Pairing a strand and covering a hydrophobic patch on a universal stress protein

An exposed β-strand edge beside a hydrophobic patch sets a binder two chemical tasks. The edge offers backbone groups that need precisely aligned hydrogen-bond partners, while the patch calls for nonpolar side chains of complementary shape. The target here, a nucleotide-binding universal stress protein of the UspA family from Dyella, presents such a site. All structures and binding effects described are computed predictions, and none has been measured.

Target sequence: MFKRIMIPTDGSALSEKAIALGVELAASLKASVCGFYAAPTFHMVSSVIDVIEATPADYVKEAIQRVERYLEAINAACRQAGVACECAHEFNDHPYQAIVRVAAEQRCDLVVMASHGRHGVSRLLLGSETAKVLLESSVPVLVCH

Starting minibinder, 63 residues: EIILAYNGKIYARLDDSGRVYFEEPEYYPEHKEELRRMKEKGKSYIELIKFMLEFAEKVKEDR

The binder's first strand pairs with the target strand running from Val141 to His145. Its second helix lies across target Phe2, Leu21, Leu25, Leu29, Leu110 and Leu142. Each variant carries binder mutations made on the template, meaning the best design so far.

Variant I3R/N7K/G8L/E47Q alters binder Ile3, which pairs with target Val143 and rests against His145, and Gly8, whose backbone bonds to target Leu134. Binder Asn7 only grazes the target, and Glu47 makes no lasting contact. Predicted affinity falls sharply, and no reliable complex emerges. A charge on the pairing strand or the loss of a flexible loop glycine could be responsible.

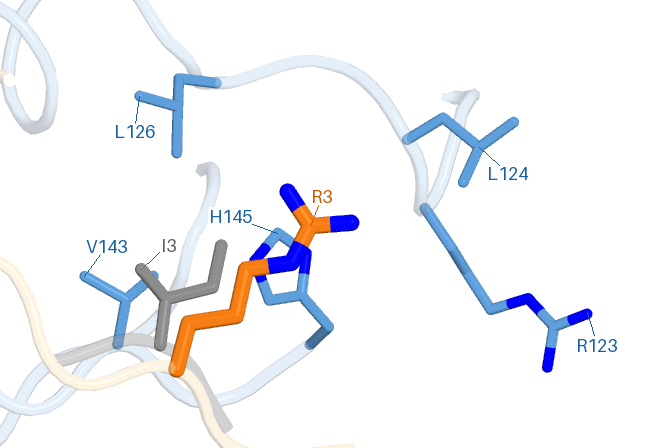
The I3R site, with the old side chain in gray, the new one in orange, and target residues including Leu126, Val143 and His145 in blue. The close-ups each come from a single predicted structure, whose polar contacts are dashed; a bond that most other predictions lack is treated as absent in the text.

Y45R replaces a tyrosine of the second helix that has no stable contact with the target. Predicted affinity rises, and the variant becomes the template. Arg45 only brushes target Leu21, which hardly explains the gain, although a positive charge may suit the neighbourhood of target Glu24.

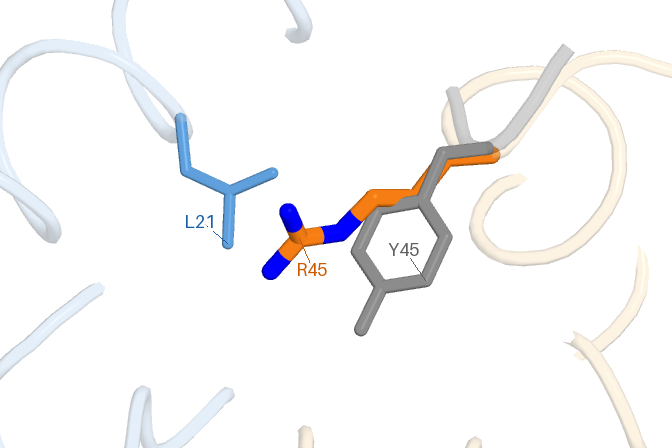
Y45R beside target Leu21.

L53N changes a leucine of the same helix that sits among target Phe2, Leu25, Leu110 and Leu142. The result is a large fall in predicted affinity, with no dependable binding mode. A short polar amide probably gives up water here without finding hydrogen-bond partners.

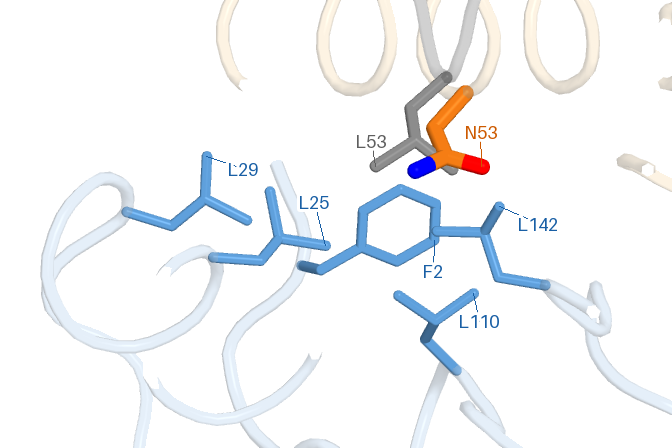
L53N with target Phe2, Leu25, Leu110 and Leu142.

L53I offers that same target cluster an isomer of the leucine. Predicted affinity falls. Ile53 keeps target Phe2, Leu110 and Leu142 but loses Leu25, suggesting that the position of the branch matters even when size and hydrophobicity are conserved.

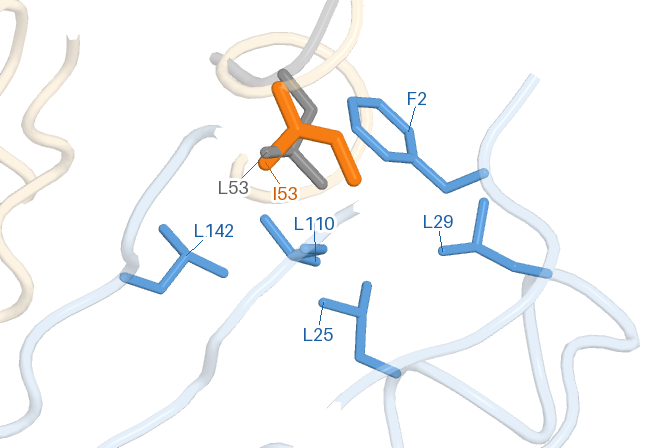
L53I with target Phe2, Leu25, Leu110 and Leu142.

With L53Q, the leucine in this cluster gives way to an amide one carbon longer than asparagine. Predicted affinity falls steeply, and the binder cannot be placed with confidence. Since both amides fare worse than isoleucine, polarity seems more costly here than imperfect shape.

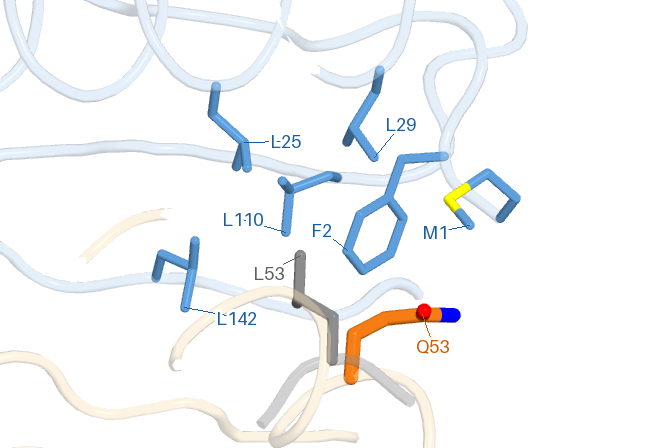
L53Q amid target Met1, Phe2, Leu25, Leu110 and Leu142.

E1Y/I2T/I3L/L4K rewrites the start of the binder, where Glu1 and Ile3 pair with target His145 and Val143, and Ile2 and Leu4 touch target Leu21 and Leu142. There is a large fall in predicted affinity. The strand shifts register: Thr2 now pairs with target Val143 and Lys4 with Val141, while binder Ala5 and Gly8 lose their backbone bonds. Making two nonpolar positions polar may undermine the original alignment.

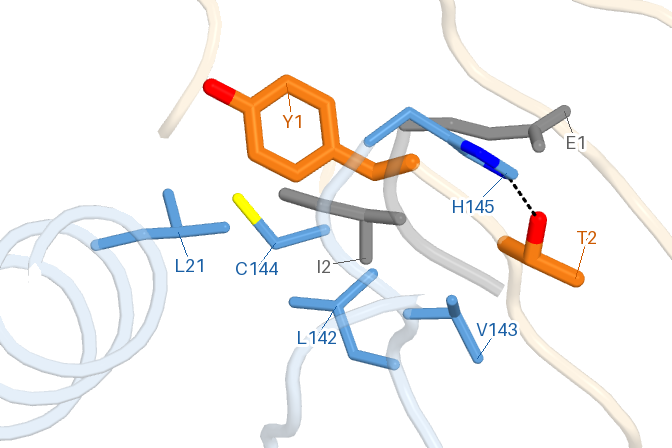
E1Y and I2T near target Leu21 and Leu142 to His145, with the old binder laid onto the new pose.

In A5V/I46K, the original alanine pairs with target Val141 and touches Leu134, and the isoleucine lies against target Glu24 and Leu25. Predicted affinity falls far below the template's. Val5 keeps the alanine's contacts, and Lys46 forms a salt bridge with target Glu24 but leaves Leu25. Binder Gly8 loses its backbone bond and Ile49 part of its packing, so the new ion pair apparently cannot offset a poorer overall fit.

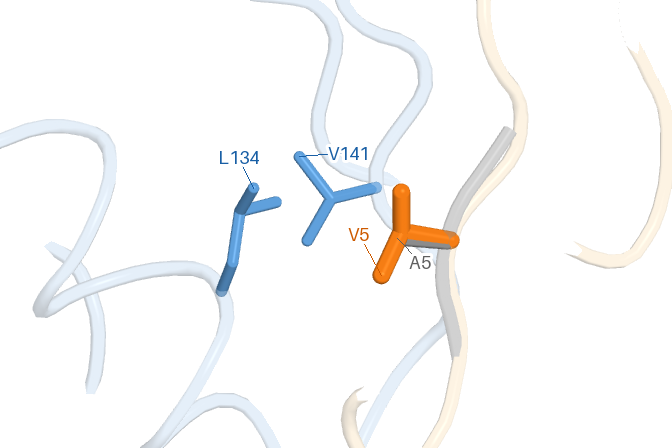
A5V with target Leu134 and Val141.

I3V/I49F shrinks the strand residue paired with target Val143 and enlarges the helix residue resting on target Leu21, Leu25 and Leu142. Predicted affinity falls heavily, leaving no trustworthy structure. The phenyl ring may crowd the patch, though the valine could also contribute.

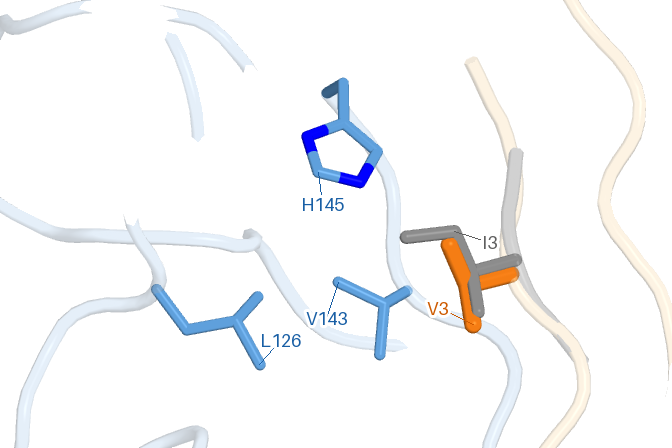
I3V with target Leu126, Val143 and His145.

Y6W/K60M replaces a strand tyrosine lying on target Val139 and Pro140, and a helix lysine with no persistent contact. Predicted affinity rises, and both mutations enter the template. Trp6 also reaches target Ser138, Met60 meets target Pro140, and binder Asn7 gains a backbone bond to target Ser137. Either mutation or both may help by covering this target loop more fully.

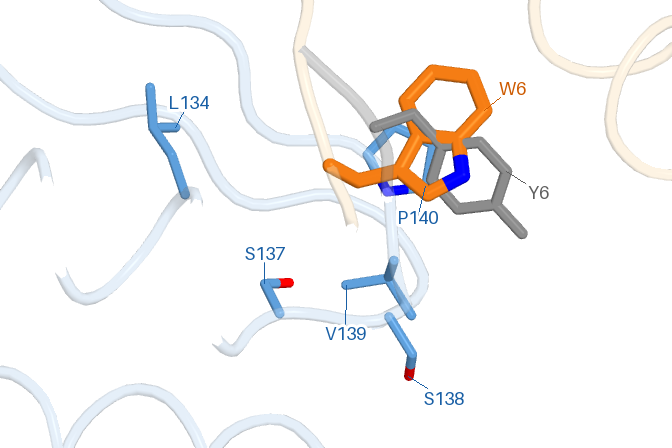
Y6W with target Leu134 and Ser137 to Pro140.

E57L removes a helix glutamate that hydrogen-bonds to the backbone of target Met1 and leans on Phe2. Predicted affinity is essentially unchanged, so the template keeps Glu57. Leucine retains the Phe2 contact without the hydrogen bond, which suggests that this bond adds little.

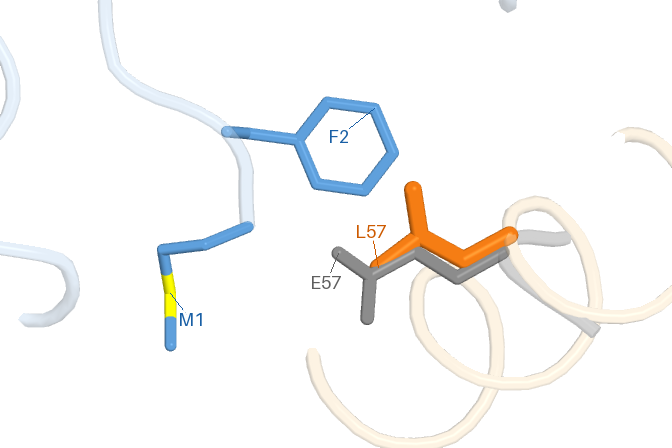
E57L beside target Met1 and Phe2.

E1T/I3M/I46A/E57F changes the residues paired with target His145 and Val143, the isoleucine on target Glu24 and Leu25, and the glutamate at target Met1 and Phe2. A steep fall in predicted affinity follows. Thr1 and Met3 preserve the pairing, but Ala46 no longer reaches target Leu25, and Phe57 merely skims target Met1. Binder Asn7 and Lys50 also lose hydrogen bonds. Looser helix packing is a plausible cause.

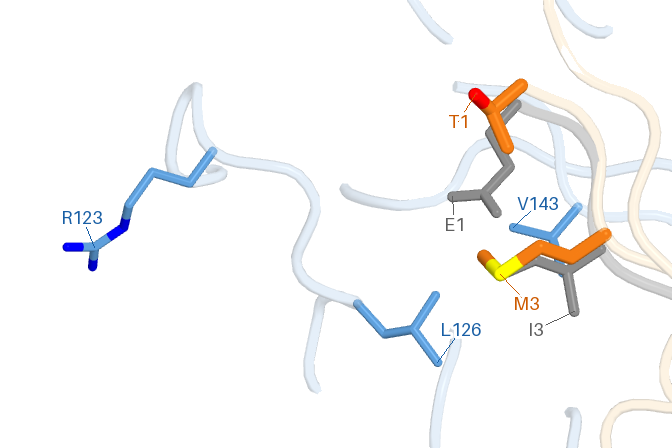
I3M and E1T with target Arg123, Leu126 and Val143.

I3L/Y27K/R36K combines a change at the residue paired with target Val143 with two at positions lacking regular contacts, in a loop and the first helix. Predicted affinity rises, and all three are carried forward. Leu3 keeps the backbone pairing, and binder Glu57 now rests against target Met1. These small differences do not explain the gain.

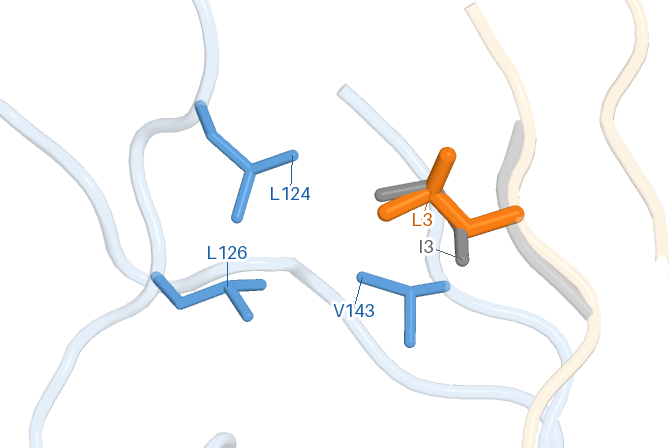
I3L with target Leu124, Leu126 and Val143.

G8Q/L53I replaces the loop glycine bonded to target Leu134 and the leucine in the hydrophobic cluster. This lowers predicted affinity. Gln8 bonds to the backbone of target Leu135 instead, Ile53 retains only target Phe2, and binder Trp6 and Asn7 lose contacts with the target loop. The fall resembles that of L53I alone, so the glutamine's own effect is unclear.

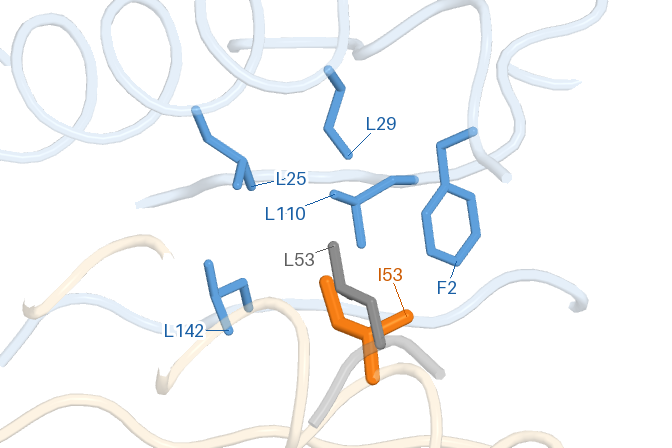
L53I, in the double mutant, with target Phe2, Leu25, Leu110 and Leu142.

In K41E/K50R/A56V/K58A, binder Lys50 starts out hydrogen-bonded to target Ser28 and touching Leu29, while Ala56 scarcely reaches target Pro140. The other two lysines make no sustained contact. Predicted affinity rises, making this the template. Arg50 bonds to both the side chain and backbone of target Ser28, and Val56 settles against target Pro140. Binder Trp6 gains a bond to target Ser138 as Asn7 loses its bond to target Ser137. Arginine's extra donors and valine's bulk may both help, but neither is tested alone.

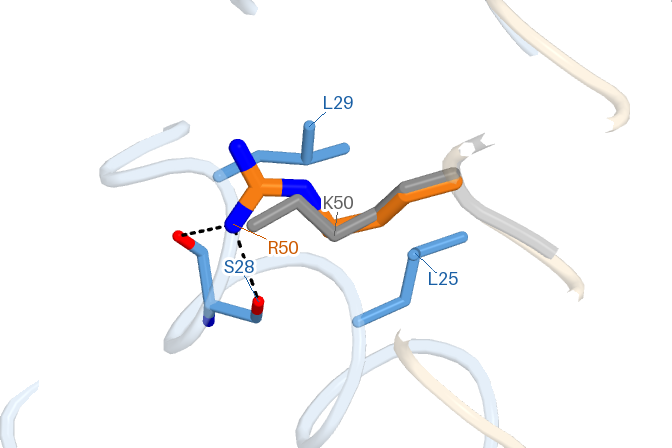
K50R with target Leu25, Ser28 and Leu29.

I49V/E57L trims the isoleucine on target Leu21, Leu25 and Leu142 and replaces the glutamate at target Met1 and Phe2. Predicted affinity holds about level, and the template stands. Val49 loses target Leu21, while Leu57 touches both target Met1 and Phe2. Each change may be mild, or the two may offset one another.

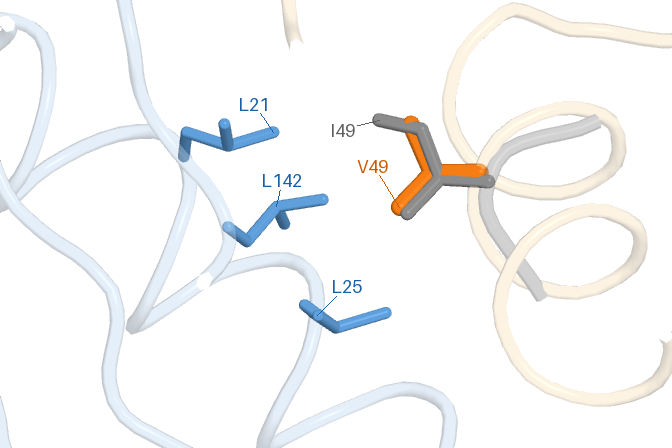
I49V with target Leu21, Leu25 and Leu142.

L4D/A5Q/R50F alters the strand residues lying on target Leu142 and Leu134, along with the arginine bonded to target Ser28. Predicted affinity falls greatly, and the binder's placement becomes uncertain. The likely mismatch runs both ways, with polar groups facing leucines and a phenyl ring unable to replace the hydrogen bonds to serine.

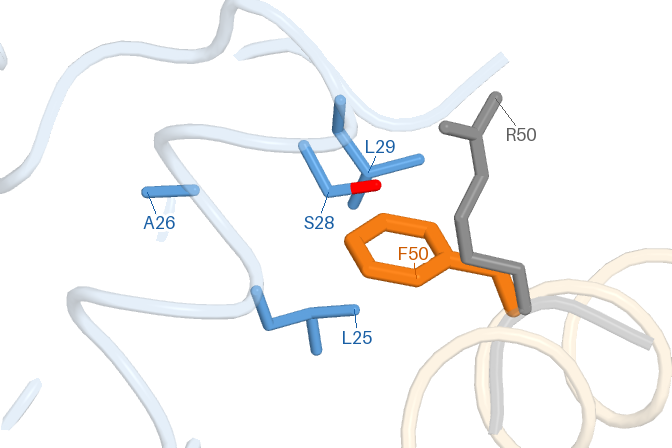
R50F near target Leu25, Ser28 and Leu29, with the variant laid onto the earlier design's pose.

The best design is therefore I3L/Y6W/Y27K/R36K/K41E/Y45R/K50R/A56V/K58A/K60M. Its predicted affinity is far above that of the start, and its interface is modelled with confidence.

Final sequence: EILLAWNGKIYARLDDSGRVYFEEPEKYPEHKEELKRMKEEGKSRIELIRFMLEFVEAVMEDR

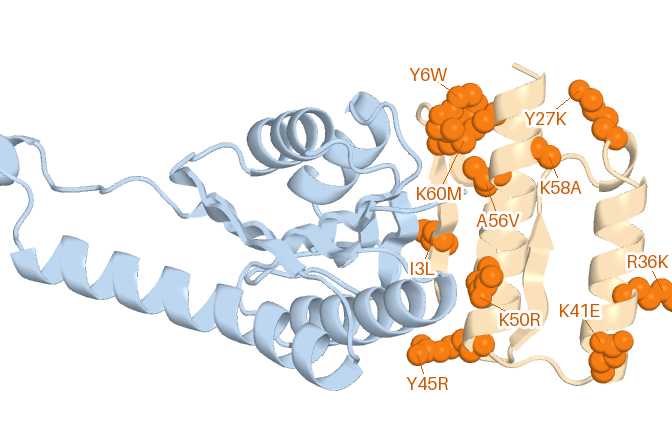
The whole final complex, with the target in pale blue, the binder in pale orange and side chains that differ from the start as orange spheres.

The predictions favor a binder whose positions 1, 3 and 5 pair in register with target His145, Val143 and Val141, followed by Gly8 bonding to target Leu134. The preferred binder strand is nonpolar, with Ile2, Leu3, Leu4 and a small Ala5. On the binder helix, aliphatic residues at 46, 49 and 53 cover the hydrophobic patch. The evidence is clearest at 53, where leucine outperforms isoleucine and both amides, whereas 57 accepts either glutamate or leucine.

Around this core, the favored design surrounds target Pro140 with Trp6, Val56 and Met60 and bonds Arg50 to target Ser28, although these mutations are only assessed in groups. Binder Arg45 helps on its own and, in the final model, forms a salt bridge with target Glu24, as binder Asp16 does with target Arg123. The predictions argue against polar residues at 53 and, less directly, against charges on the pairing strand, lysine or alanine at 46, and aromatic rings at 49 or 50.